Scientist: The target is a response regulatory domain-containing protein from Ascidiaceihabitans: MKCLIVEDDPQLCDILRALMEEMGHDAVCVHSIAAAMRKLACAKYELVVMEYQMPDGTTERLSDHVSMFCPNSRVIMITGNPVFIHGEHSVFTPGVDWLLRKPLPTRDLEALVSYAAKDVDHCPTAMMALP

The starting binder is a nanobody: QVQLQESGGGLVQAGGSLRLSCAASGRTYTITSTGWFRQAPGKEREFVAAIFIIPDRTYDADSVKGRFAISRDNAKNTVYLQMNSLKPEDTAVYYCAADILFDHSVSESYYGYWGQGTQVTVSS

The predicted pose of the binder on its target:
Amino acid sequence: MKCLIVEDDPQLCDILRALMEEMGHDAVCVHSIAAAMRKLACAKYELVVMEYQMPDGTTERLSDHVSMFCPNSRVIMITGNPVFIHGEHSVFTPGVDWLLRKPLPTRDLEALVSYAAKDVDHCPTAMMALP
Amino acid sequence: QVQLQESGGGLVQAGGSLRLSCAASGRTYTITSTGWFRQAPGKEREFVAAIFIIPDRTYDADSVKGRFAISRDNAKNTVYLQMNSLKPEDTAVYYCAADILFDHSVSESYYGYWGQGTQVTVSS
């Protein structure tokens, strides 16, 4: 898969990138919502992994954008935000496919990414994302 | 959104069997876990069994261990609860629940989608 990683911490983003590459996927790191939007305008990504809380905003609108304009893309949201403690927000966030809580267990992310890769392969409709 | 519909409840004599079904529709690919809960009159809702896709695992409450088995048919987007050796204390409304949160406990507070419930009555 081609993966977009949206994480403001460069060290954590490098860890996530290395994990995706070890699993046989191509990963691109960005450190802002604006940079993520530029990448989405220029390329297709089968998976977008995003932190919920960024220093300059939340990624809810980014996940909604992916849902609307990238229908073959999947969204994993990673959060330490207490509002997601009981799962209620994840159910009512229409742009998010899966939710992971911090602290992030590497095995859980690996399992979810592998499941997402199988789901992408079962999608028979090859739709062109925005160029 | 995910929608769940239970079926297969009814009246059965003690020692008998029933199979409950939970059919999922909508964005079913987002479901990471499906569970069964039950509520007897005057009691709190309690966990019965759950199945996780990631990792592929099942969990059973001690009160039903060895008698009930949860399973999934991916082609039908349906989860089953096979209930064997039924007892009068198994009488309850059985609810199907599902969620997208990965690797959560089996507490009902983690489940965001719920069915309407199906009545199971076990007579002596």

How does it sit, numbering each chain sequentially?

Colleague: In CDR1, R27, Y29 and T30 gather around target D97. In CDR2, I53 and I54 lie against the target helix bearing Y115. CDR3 pairs backbones with the target strand at L99 and reaches target H86 and S90. These structures and all the binding outcomes are predictions, with no measurements behind them.

Scientist: Would the Y110D mutant bind less well than the starting baseline?

Colleague: No, it is predicted to bind about as well, so Y110 stays. This CDR3 position trades packing against target H86 for a backbone hydrogen bond to target H89 and a salt bridge with target R101, which binder D103 now also reaches. The gains and loss may cancel.

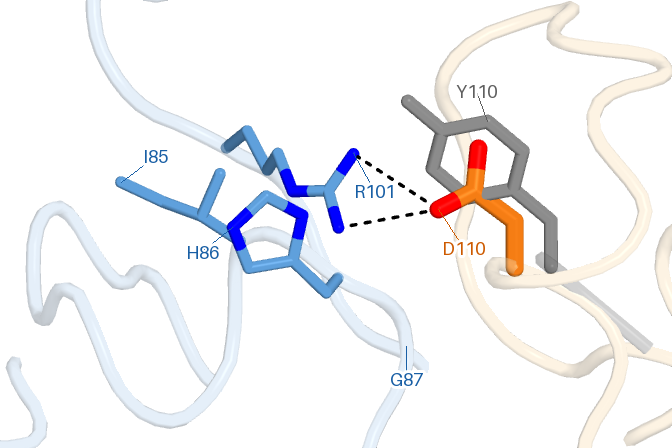
Y110D beside target H86 and R101, with the old side chain gray, the new one orange and target residues blue. These views use one predicted model apiece and draw its polar contacts as dashes; the text follows the consensus of the predictions, so the two can differ.

Scientist: Could I100E cost the binder some grip?

Colleague: Yes, the predicted grip loosens. This CDR3 isoleucine rests against target S90. Glutamate cannot be placed reliably, so its contacts offer no explanation.

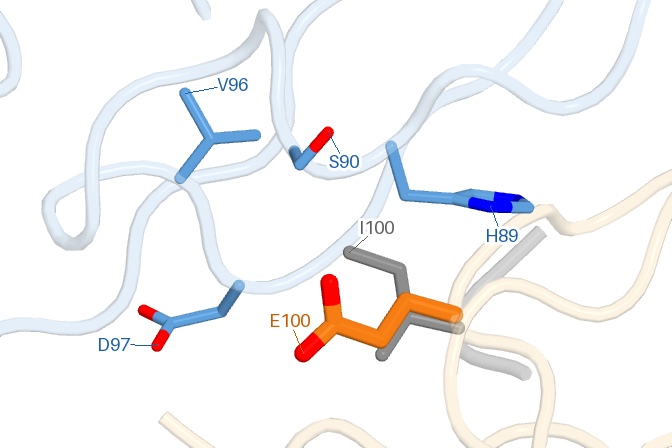
I100E with target H89, S90 and D97.

Scientist: Suppose L101P is introduced next door. What happens?

Colleague: Binding is expected to weaken. Leucine touches target L99 and R101, while the mutant's arrangement is uncertain. Proline might distort the neighboring backbone pairing, but that is conjecture.

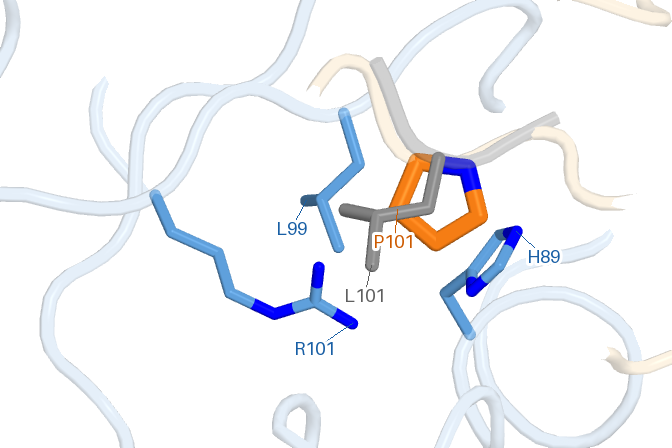
L101P with target H89, L99 and R101.

Scientist: Should I prioritize T30R?

Colleague: Yes, predicted binding rises, and it joins the baseline. Arginine keeps threonine's packing against target D97 and adds a hydrogen bond to the target's V96 backbone, probably thanks to its longer reach. Elsewhere in CDR1, Y29 gains contact with target W98, while R27 loses its salt bridge to target D97.

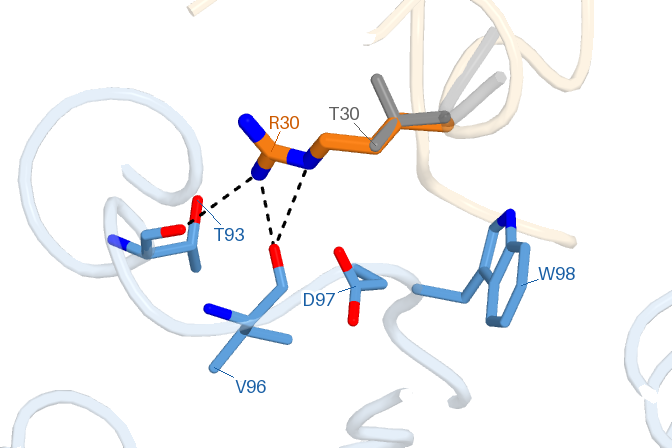
T30R with target V96, D97 and W98.

Scientist: Would the I100N mutant bind less well than that baseline?

Colleague: No, it is predicted to bind better and is carried forward. Isoleucine here lies against target H89 and pairs backbones with target L99. Asparagine retains the pairing and hydrogen-bonds to the target's H89 and D97 backbone. Its neutral amide can both donate and accept hydrogen bonds, which may explain why it suits this spot and glutamate does not.

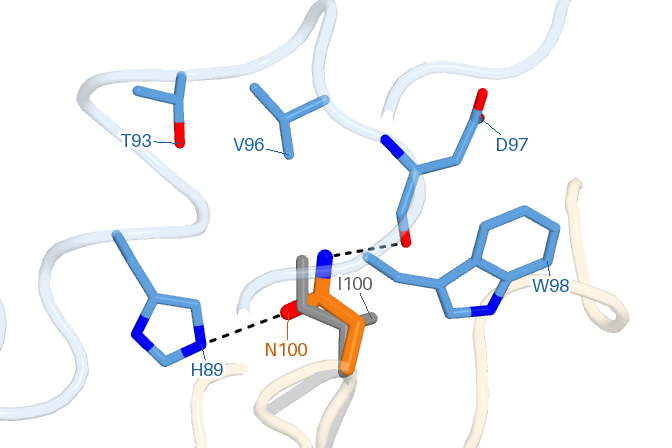
I100N with target H89, V96 and D97.

Scientist: Could S109D loosen the grip?

Colleague: No, the modelled grip stays as before, and serine remains. This CDR3 position swaps a hydrogen bond to the target's I85 backbone for packing against target H86. Its backbone bond with target G87 survives and may matter more than the side chain.

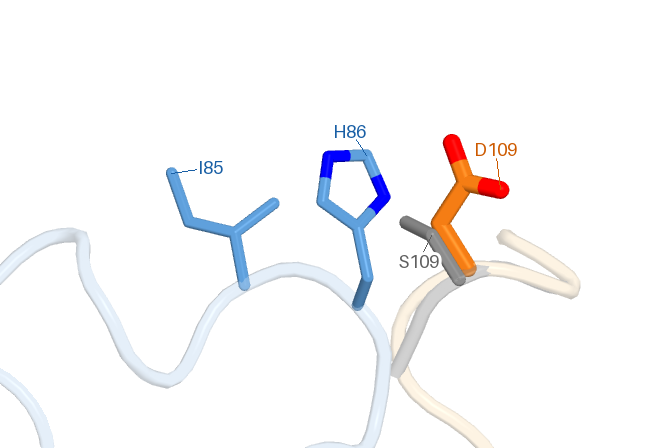
S109D with target I85 and H86.

Scientist: Suppose CDR2 carries I54F. What happens to binding?

Colleague: Little change is predicted, so isoleucine stays. It touches target A111 and Y115, whereas phenylalanine touches only Y115. The larger ring apparently fits this helix no better.

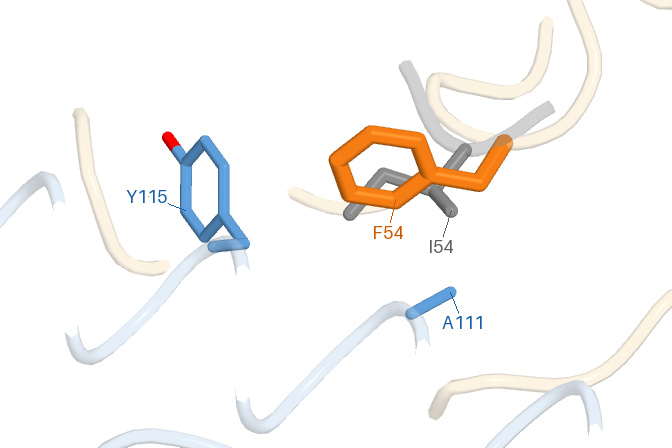
I54F with target A111 and Y115.

Scientist: Should R27T be a priority?

Colleague: There is no particular reason; computed binding is about the same, and it is left out. In this baseline, the CDR1 arginine only grazes target S67 and P94, and threonine makes no lasting contact. There seems little to lose.

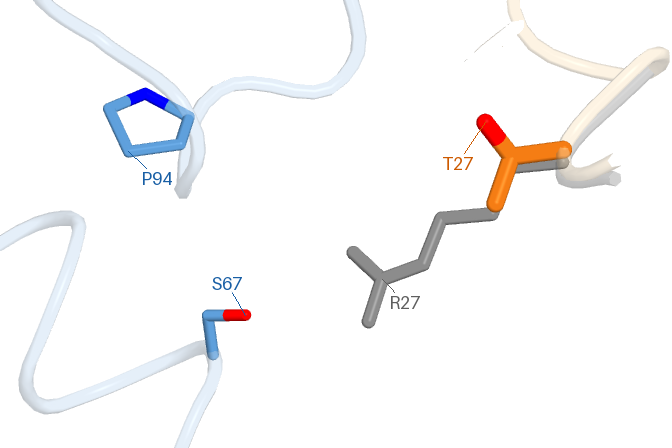
R27T with target S67 and P94.

Scientist: Would the G112H mutant bind less well?

Colleague: No, about as well by prediction, so glycine stays. In CDR3, a backbone hydrogen bond to target S90 gives way to packing against that residue, apparently an even exchange.

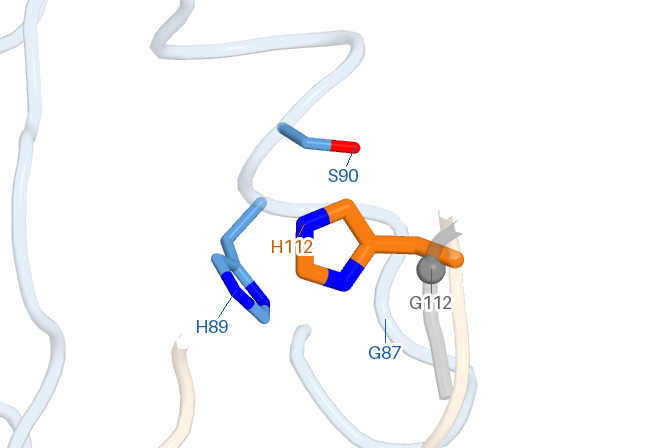
G112H with target G87, H89 and S90.

Scientist: Could R30S cost some grip?

Colleague: Yes, the predicted grip slackens. Arginine now forms a salt bridge with target D97 and hydrogen-bonds to the target backbone at P94 and V96. Serine offers only a backbone bond to target W98, while binder Y29 loses its own. Binder R27 regains its bridge to target D97, seemingly too little to compensate.

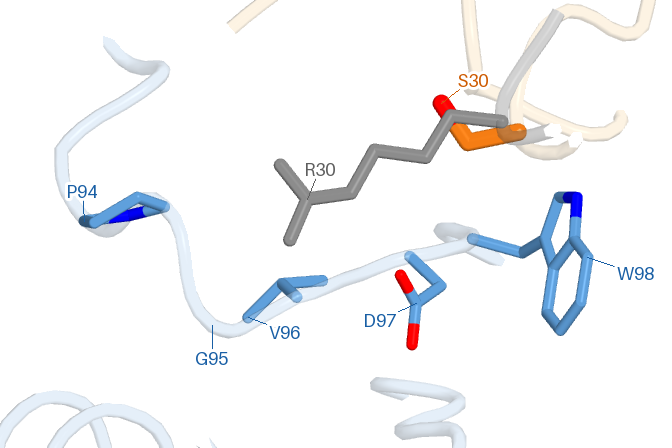
R30S with target P94, V96, D97 and W98.

Scientist: Suppose L101E goes into CDR3. What follows?

Colleague: Probably little change in modelled binding, and leucine is retained. Glutamate still lies against target L99 and adds a salt bridge with target R101. However, binder D103 loses its bridge to that arginine and sits near the likewise negative target D108. One charge pair may simply replace another.

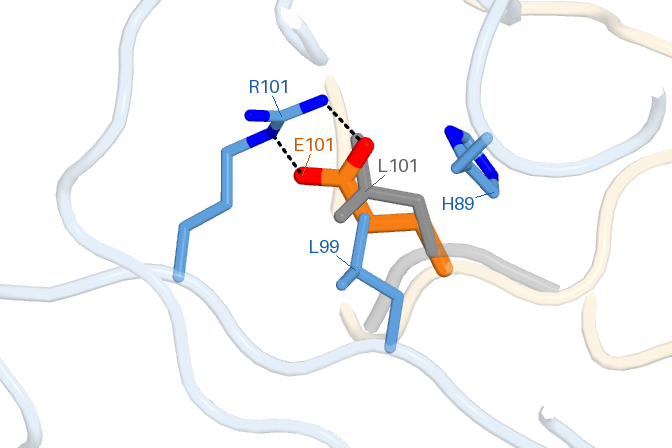
L101E with target H89, L99 and R101.

Scientist: Should I prioritize F102V?

Colleague: Yes, predicted binding rises greatly, making this the new baseline. Both residues pair the CDR3 backbone with target L99 and touch target L100, but valine contacts target L112 where phenylalanine meets target D108. A compact, strand-favoring side chain between two leucines plausibly fits better than a ring beside an acid. Binder Y29 also gains a backbone hydrogen bond to target Y115.

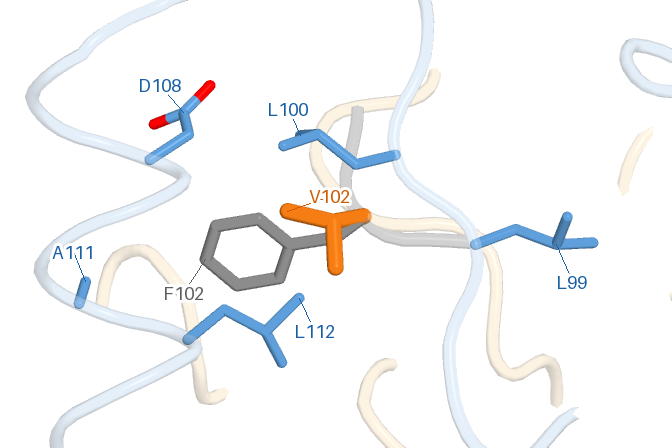
F102V with target L99, L100, D108 and L112.

Scientist: Would the I31V mutant bind less well?

Colleague: No, it is expected to bind similarly, and isoleucine stays. Either residue at this CDR1 position merely brushes target Y115, so one methyl group probably matters little.

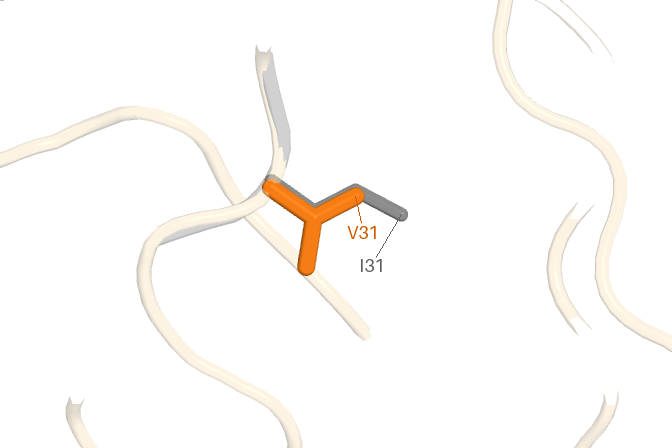
I31V, with no target residue close enough to be drawn.

Scientist: Could R30S cost grip on the present baseline?

Colleague: Yes, the predicted grip loosens sharply. Serine still touches target D97 and makes a backbone bond to target W98, but the salt bridge and the bond to the target's P94 backbone go. Binder R27 takes over both, yet binder Y29 loses its packing against target W98 and its backbone bonds to target W98 and Y115. This suggests that R30 also helps position CDR1.

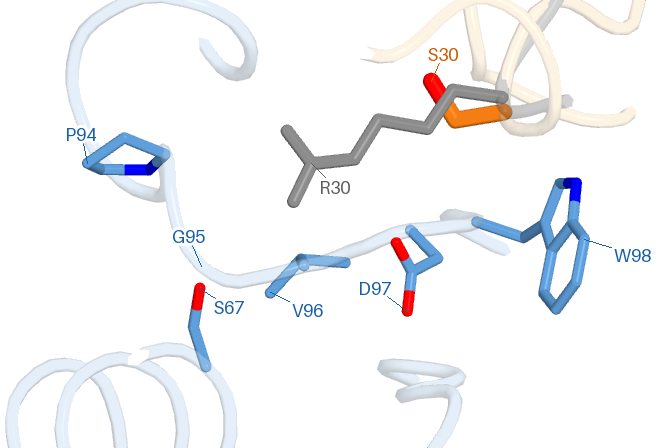
R30S with target S67, P94, D97 and W98.

Scientist: Suppose N100D is introduced. What happens?

Colleague: Binding is predicted to weaken greatly. Aspartate keeps the bonds to target H89 and L99 but loses the one to the target's D97 backbone, and binder D99 loses its bond to target H89. Aspartate lacks the amide's hydrogen-bond donor, and its charge may be unwelcome beside binder D99 and target D97, consistent with I100E.

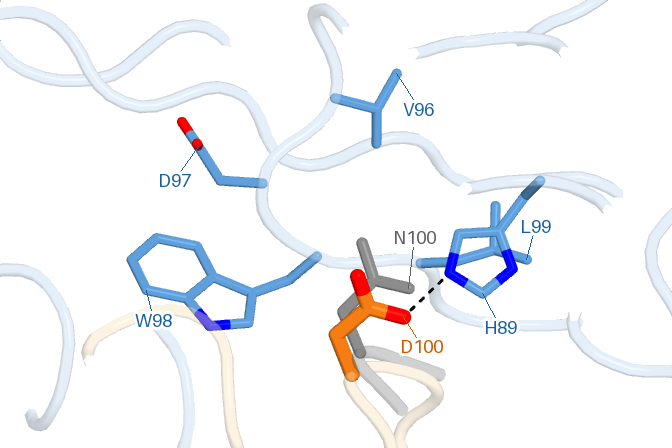
N100D with target H89, D97 and L99.

Scientist: Which design comes out best overall?

Colleague: The one carrying T30R, I100N and F102V: QVQLQESGGGLVQAGGSLRLSCAASGRTYRITSTGWFRQAPGKEREFVAAIFIIPDRTYDADSVKGRFAISRDNAKNTVYLQMNSLKPEDTAVYYCAADNLVDHSVSESYYGYWGQGTQVTVSS

It is predicted to bind far better than the start, with moderate confidence in the modelled interface.

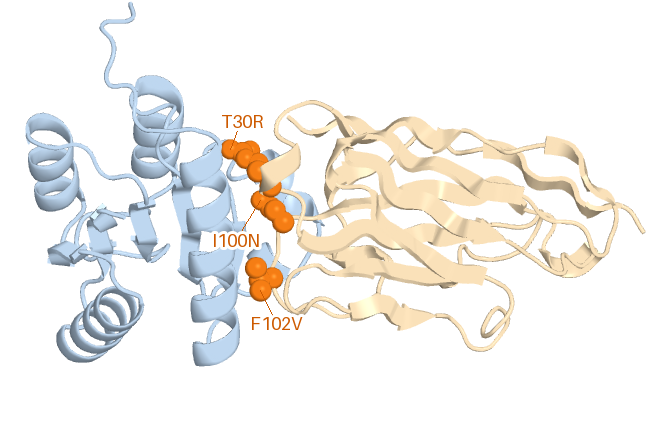
The final complex, with the target pale blue, the binder pale orange and the T30R, I100N and F102V side chains as orange spheres.

Scientist: What does this target want from a binder?

Colleague: The predictions favor a CDR3 that pairs backbones with target L99, with a neutral amide at binder position 100 for the target's H89 and D97 backbone, and a compact hydrophobic side chain at 102 for target L100 and L112. In CDR1, they favor arginine at 30, reaching target D97 and the nearby loop backbone, with Y29 against target W98. Hydrophobic CDR2 residues cover target Y115.

They disfavor acids at binder position 100, proline at 101 and serine at 30. The mutations tried at 27, 31, 54, 109, 110 and 112 make little predicted difference, and a new salt bridge to target R101 brings no clear gain when another contact is given up for it.